An arginine on a strand of the target, small ribosomal subunit protein bS16 from the PVC group, showed both sides of its chemistry at this site: it paired with an acidic residue of the starting nanobody while hydrophobic side chains rested against it. All the structures and binding outcomes that follow came from computation, and none was measured.

Target sequence: MVRIRLKRVGGKNEPRFRLVVADIRHQRDGNFIEEVGSYNPVKNERNIRMDRIEYWLSKGAKPSETVQSMINYARKQAGKTDAAAVQPKAEAEKKEEKKEEKKS

Starting nanobody: ELQLVESGGGLVQAGGSLTVSCAASGSGILILIMGWSRQAPGKERELVAEIFMDGLIDYADTVKGRFTISRDNAKNTLYLQMNSLKPEDTAMYYCAAHAVPDDEDPFYRYWGQGTQVTVSG

Predicted structure:
């Protein structure tokens, strides 16, 4: 199973992230297939490689919910060139049956 | 742990306005996204609005131009200002937050208990 997720790379007071594609069986730091973006929320810097993300989605990669929200936003911002009109977020993709383990 | 408590729901007439709020409490947790979802009886829960840590905002098409999401970092409180309310906006409104990077721990999505908004007319 291949996932697309955030990987934290910044220090304690400087949160920075990379978007990475990783195999679920090797989900350790430094063990990812491809870096497909970066995100620095403090400096409002995003570098989202949508072409690489779309490729991995077409191969069945599963984005985390946080990454999915970032993808949705990027698709809207792409406008005409990335067919942003194809944003069916009212689809049944938001099924309530999440397999996520409930942890406090 | 992160706790989310919604408030401000109530009964309002069509065309009216209402603000709901979500107080977030907890320590040691980095919140990347906060947002609102709603669920009407017999319908699936739908995303209404999200605000990212860097201030970017995304709205569902059905509420764009009528609803405004905002966050007060000093009070650690999320708001949803709802204007021009319609009967179809009637739903339980849930606050949600996306926290903790996937690399270190399983990513967690936290939900509040919801606040009811009822639009008559």
């Amino acid at each position: 199973m291949v996932r697309i997720r955030l990987k934290r790379v910044g220090g304690k007071n400087e949160p920075r992230f990379r978007l990475v594609v990783a195999d679920i069986r090797h989900q350790r730091d430094g063990n990812f297939i491809e870096e497909v973006g970066s995100y620095n929320p403090v400096k409002n810097e995003r570098n989202i490689r949508m072409d690489r993300i779309e490729y991995w989605l077409s191969k069945g990669a599963k984005p985390s919910e946080t990454v999915q929200s970032m993808i949705n936003y990027a698709r809207k911002q792409a406008g005409k060139t990335d067919a942003a009109a194809v944003q069916p977020k009212a689809e049944a993709e938001k099924k309530e049956e999440k397999k996520e383990e409930k942890k406090s | 742990e992160l706790q989310l408590v919604e408030s401000g729901g109530g009964l309002v007439q069509a065309g009216g306005s209402l603000t709901v709020s979500c107080a977030a409490s907890g320590s040691g947790i980095l919140i990347l996204i906060m947002g609102w979802s709603r669920q009407a009886p017999g319908k699936e829960r739908e995303l209404v609005a999200e605000i990212f840590m860097d201030g970017l905002i995304d709205y569902a098409d059905t509420v764009k131009g009528r609803f405004t999401i905002s966050r007060d970092n000093a009070k650690n409180t999320l708001y949803l200002q709802m204007n021009s309310l319609k009967p179809e906006d009637t739903a339980m409104y849930y606050c949600a937050a996306h926290a903790v990077p996937d690399d270190e721990d399983p990513f967690y999505r936290y939900w509040g208990q919801g606040t009811q908004v009822t639009v008559s007319g």

Numbering runs sequentially along each chain, without an antibody scheme. That arginine was target R46, and the binder's CDR2 covered it along with target Y39, P41 and a helical face running from S69 to K76. CDR1 leaned on target F17, while CDR3 met target E65 and T66. Each mutant was made from the best design so far and compared with it.

## D54I

The first mutant, D54I in CDR2, was predicted to bind worse. The binder's aspartate had formed a salt bridge with target R46 and a hydrogen bond to Y39, while lying against P41 and N44. Isoleucine can make neither polar interaction, a plausible cause, although the mutant could not be placed reliably on the target.

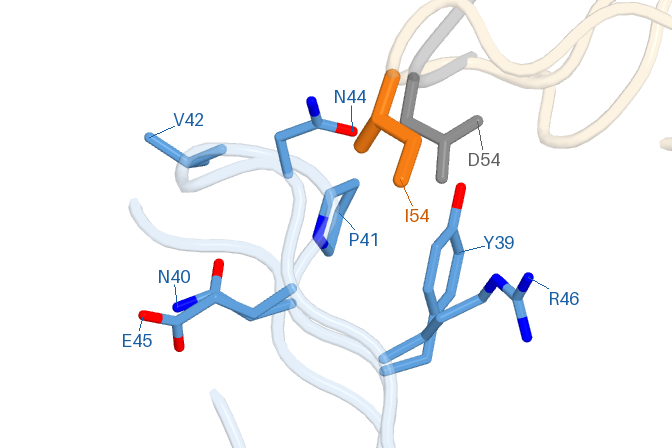
D54I near target Y39, P41, N44 and R46, with the old side chain gray, the new one orange and target residues blue. These views use one predicted model apiece and draw its polar contacts as dashes; some don't hold up in repeat predictions, and the text doesn't count them.

## D54N

With D54N, predicted affinity also fell. Asparagine keeps the size of aspartate and can still hydrogen bond, but it carries no charge. There was again no trustworthy pose, yet the two mutants together suggested that the negative charge facing target R46 mattered. D54 stayed.

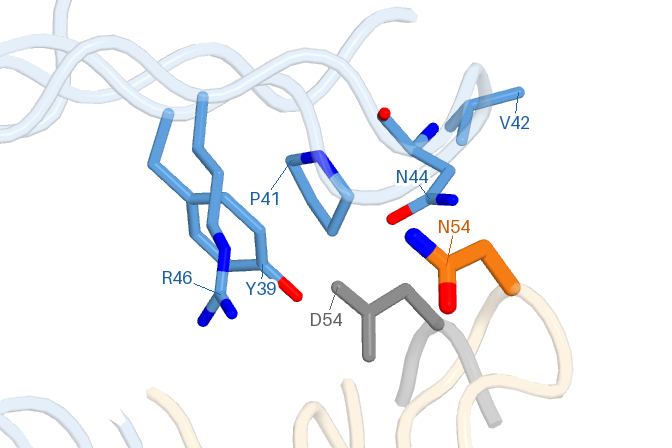
D54N beside target Y39, P41, N44 and R46.

## Y108Q

In CDR3, Y108Q left predicted binding about the same. Neither tyrosine nor glutamine held a lasting contact with the target, so there was probably little to gain or lose. The substitution was not kept.

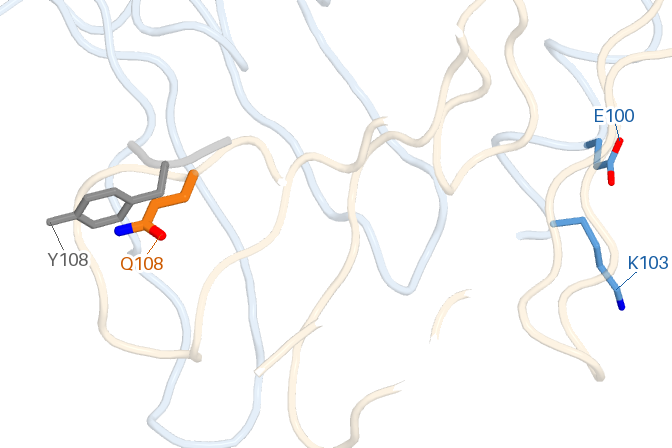
Y108Q, with target E100 and K103 in view.

## F107P

Next door, F107P was predicted to bind better and was carried forward. Both phenylalanine and proline sat against target T66, so the contacts did not explain the gain. Proline restricts the backbone and may have held CDR3 in a suitable shape.

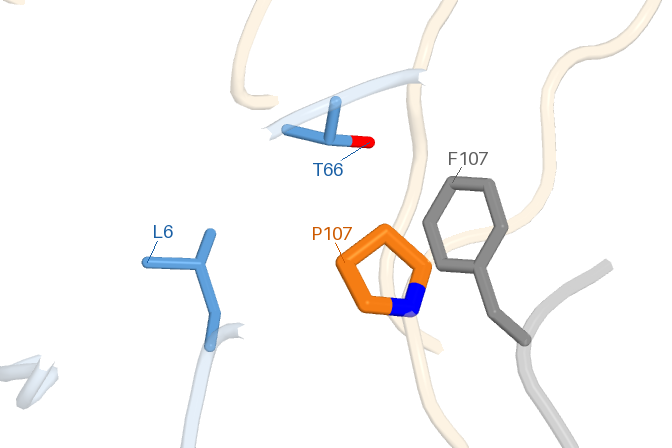
F107P alongside target L6 and T66.

## I33E

I33E, in CDR1, lowered predicted affinity sharply. Isoleucine had rested on target T66, and the glutamate mutant gave no dependable model of the complex. Burying a charge without a partner is costly, which may have been the trouble here.

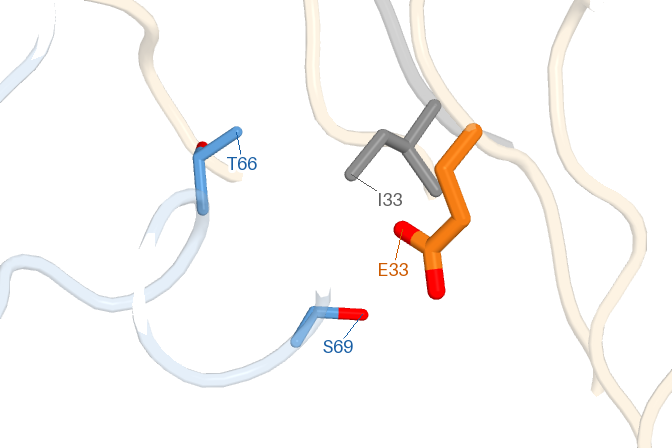
I33E near target T66 and S69.

## F52G

The CDR2 mutant F52G was predicted to bind worse. The phenylalanine ring had lain against target S69, M70 and Y73, and without it the binder's placement was uncertain. Glycine presumably left that largely hydrophobic patch uncovered and may also have loosened the loop.

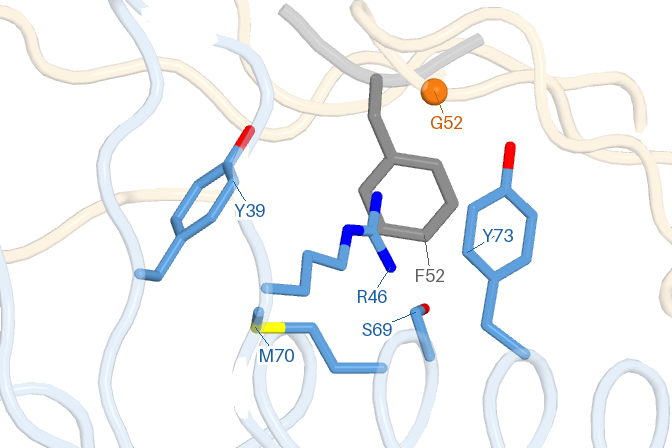
F52G among target Y39, R46, S69, M70 and Y73.

## L30W

L30W made little difference to predicted affinity. In CDR1, leucine had touched target P15 and F17, whereas tryptophan touched N13 and P15. The larger side chain seemed simply to trade one neighbor for another, and leucine was retained.

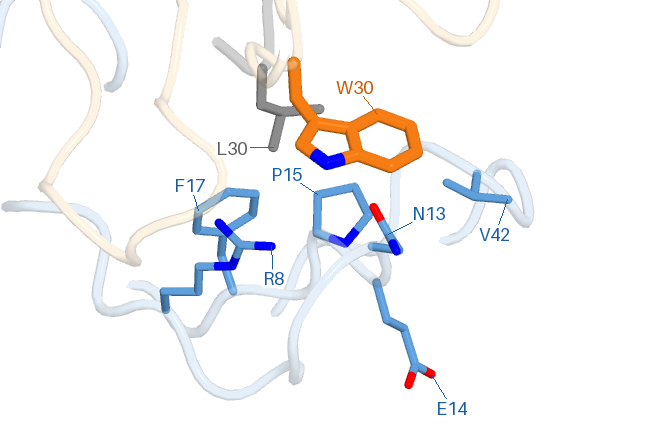
L30W with target N13, P15 and F17.

## P106E

With P106E, predicted affinity rose greatly, and this became the best design so far. Proline had made no stable contact with the target. Glutamate formed salt bridges with target R3 and R5 and lay along R5, apparently supplying the charge that this basic strand had lacked from the binder.

Elsewhere, binder D105 gained a backbone-to-backbone hydrogen bond with target R8, binder H98 bonded to the backbone of target T66, and binder F52 met target R46. Some of the benefit may therefore have come from the surrounding interface settling.

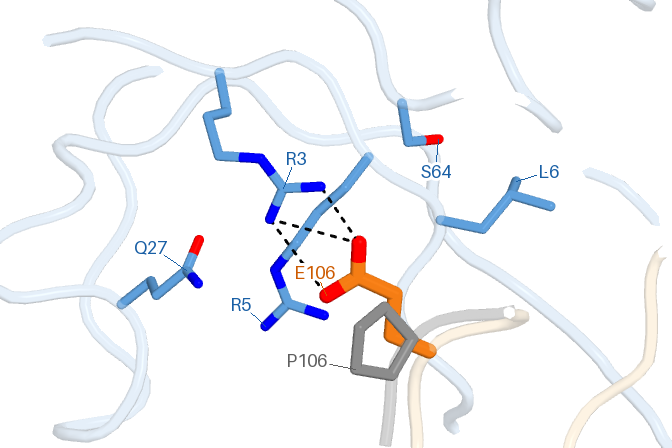
P106E facing target R3, R5 and L6.

## V100W

V100W, also in CDR3, was predicted to bind worse. Valine had touched only target F17, while tryptophan reached L6, K7 and R8 as well. But the binder moved. Its L32 and I33 picked up target T66 and its M53 reached target P15, while its L30 left target F17, D54 left target N44, and H98 lost its bond to the target T66 backbone. The added bulk probably disturbed a better fit.

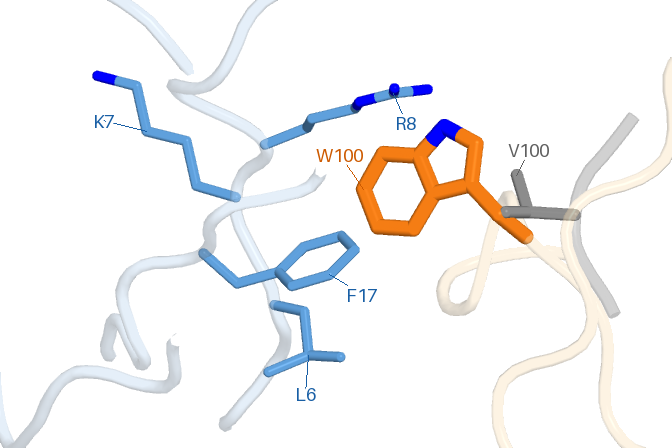
V100W near target L6, K7, R8 and F17, with the old binder laid onto the new pose.

## H98R

After H98R, predicted affinity fell steeply. Histidine had nestled against target E65 and T66, hydrogen bonding to both the side chain and backbone of T66. Arginine gave up T66 for a salt bridge with E65 and a hydrogen bond to target S69. The binder shifted, gaining backbone hydrogen bonds from its P101 and D102 to target R8 but parting its D58 from target Y73. These new interactions apparently could not replace the compact fit of histidine.

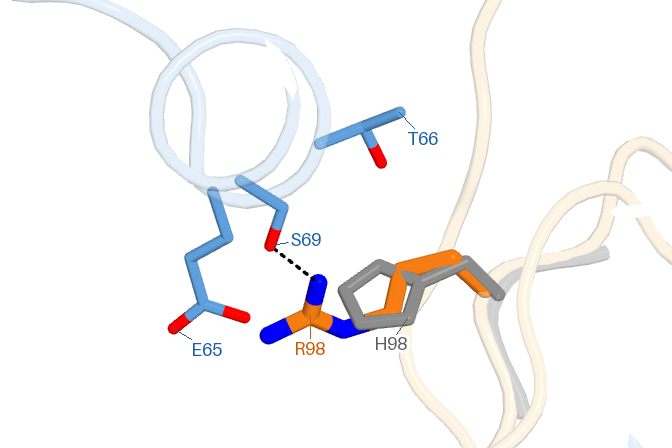
H98R by target E65, T66 and S69, with the old binder superimposed on the new pose.

## E106D

The conservative substitution E106D reduced predicted affinity. Aspartate still touched target R5 and made a hydrogen bond to the backbone of target L6, but the salt bridges to R3 and R5 disappeared, as did the backbone bond between binder D105 and target R8. Since the charge was unchanged, the shorter reach was the likely cause.

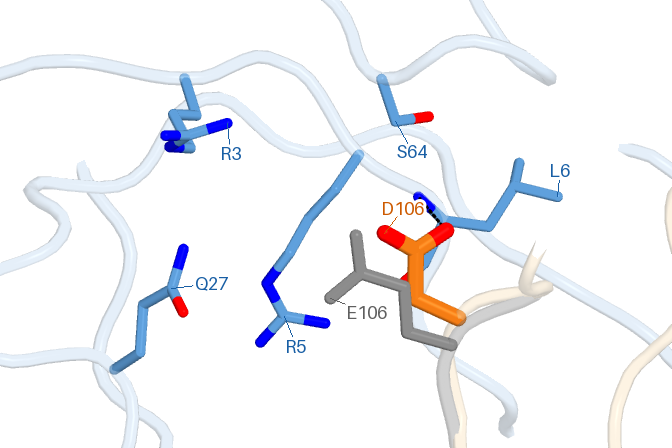
E106D beside target R3, R5 and L6.

## R109K

The R109K mutant was predicted to bind about as well as the best design so far. Lysine preserved both the packing and the salt bridge with target E65, suggesting that either positive side chain could serve. Arginine remained in place.

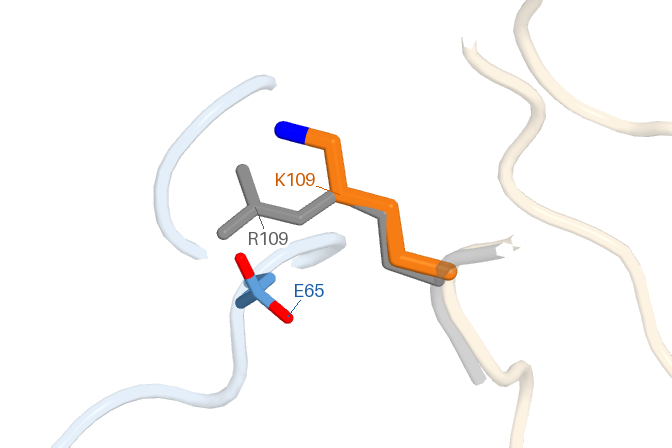
R109K opposite target E65.

## F52W

Back in CDR2, F52W raised predicted affinity and was adopted. Tryptophan kept the contacts with target R46, S69 and M70 and exchanged Y73 for Y39, although binder H98 lost its bond to the backbone of target T66. Taken with the glycine mutant, this suggested that a broad aromatic surface suited the space between the target's strands and helix.

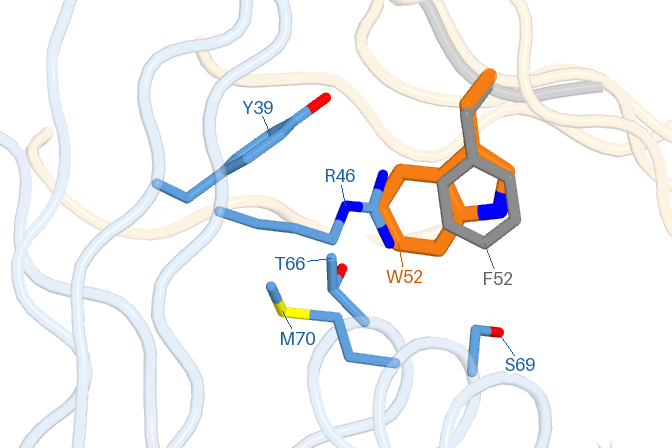
F52W among target Y39, R46, S69 and M70, with the old binder overlaid on the new pose.

## L56W

A little further along the loop, L56W was predicted to bind worse. Leucine had rested on target Y73; tryptophan touched both Y73 and R46, and the binder changed position. A second large ring may have crowded the area around target R46, already occupied by binder W52 and D54.

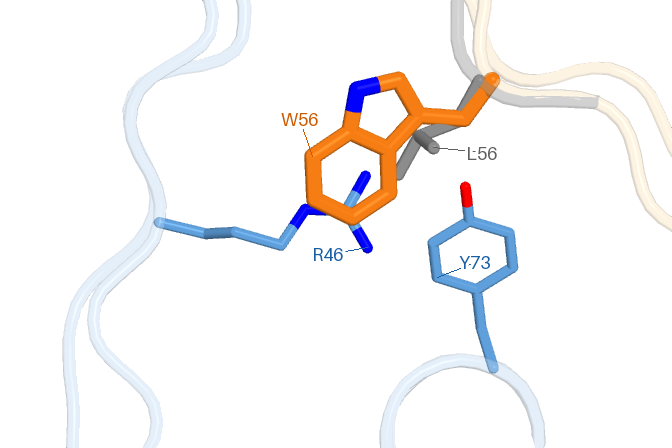
L56W next to target R46 and Y73.

## L56P

L56P was predicted to bind better, making it the best design so far. Proline touched target Y73 just as leucine had, while the pose moved and binder L32 lost contact with target P41. Nothing in those contacts accounted for the improvement. A compact residue that stiffened CDR2 was one possible explanation.

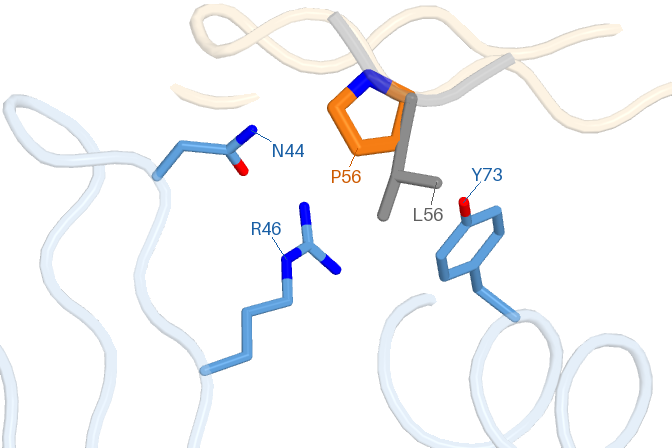
L56P near target N44, R46 and Y73.

## I57Y

Predicted affinity was essentially unchanged by I57Y. Both side chains only grazed target Y73, so the ring had little to work with. Binder K64 came near the similarly charged target K76, with no evident net cost. Isoleucine was kept.

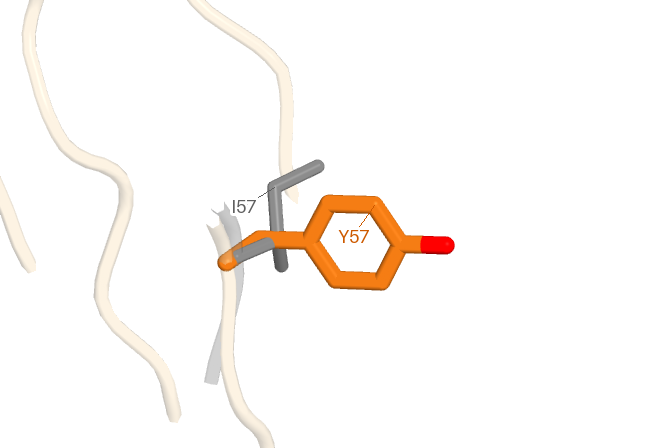
I57Y, with no target residue close enough to be drawn.

## E106D with the altered CDR2

E106D, now made in the design carrying F52W+L56P, was predicted to bind far worse. Aspartate merely brushed target R5, L6 and S64. The glutamate's salt bridges to target R3 and R5 were lost, along with one between binder D105 and R5. In both settings, the acid seemed to need the extra methylene group of glutamate.

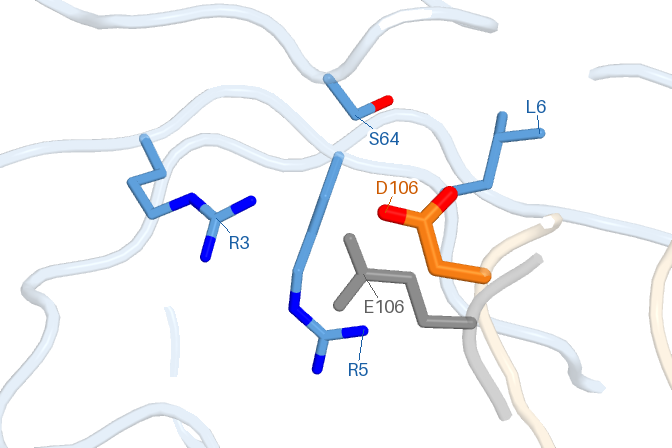
E106D with target R3, R5, L6 and S64.

## Y59G

Y59G brought a large drop in predicted affinity. Tyrosine had hydrogen bonded to target K76 through its backbone, but glycine held no steady contact, and neighboring binder D58 lost its packing and salt bridge with K76. New contacts from binder L32 to target Y39 and P41, and from binder W52 to target Y73, did not compensate. Glycine has the same backbone bonding groups, so the tyrosine side chain had probably helped hold this segment in position.

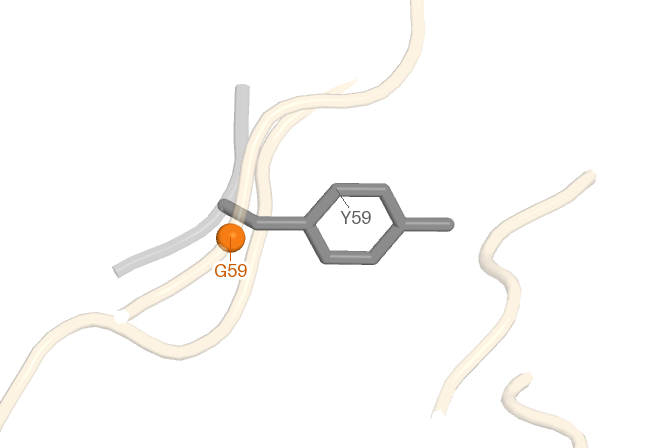
Y59G, with no target residue near enough to appear.

## The best design and what the target favored

The best design overall carried F52W+L56P+P106E+F107P. It was predicted to bind far better than the starting nanobody, and its interface was modelled with confidence.

Final sequence: ELQLVESGGGLVQAGGSLTVSCAASGSGILILIMGWSRQAPGKERELVAEIWMDGPIDYADTVKGRFTISRDNAKNTLYLQMNSLKPEDTAMYYCAAHAVPDDEDEPYRYWGQGTQVTVSG

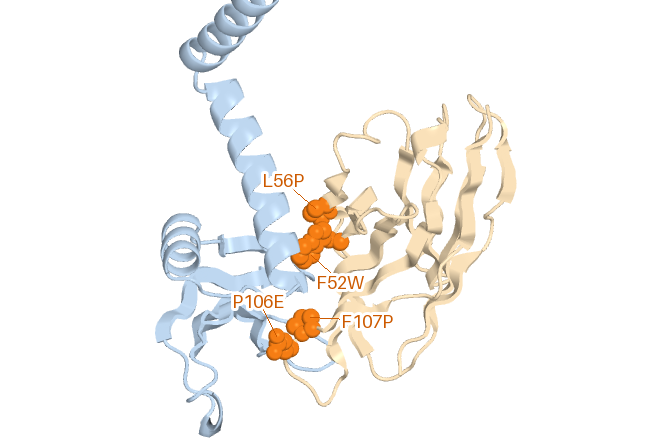
The whole final complex, with the target pale blue, the binder pale orange and the side chains that differ from the start as orange spheres.

The predictions favored a binder that met this basic surface with well-placed acids: glutamate at 106, long enough to reach target R3 and R5, and aspartate at 54 for target R46 and Y39. Binder D58, D102 and D105 also paired with target K76, K12 and R5, respectively, though they were never varied. Opposite the acidic target E65, either arginine or lysine served at binder position 109.

For shape, the predictions preferred a large aromatic at binder position 52, histidine at 98 against target T66, the modest valine at 100 against target F17, and prolines at 56 and 107. They also favored keeping binder I33 and Y59, while the substitutions tried at 30, 57 and 108 mattered little.

They argued against neutralizing binder D54, shortening E106, putting an acid at 33, stripping 52 or 59 down to glycine, or adding bulk at 56, 98 or 100. Each of those bulkier side chains reached new target residues, yet each shifted the binder and lowered its predicted affinity.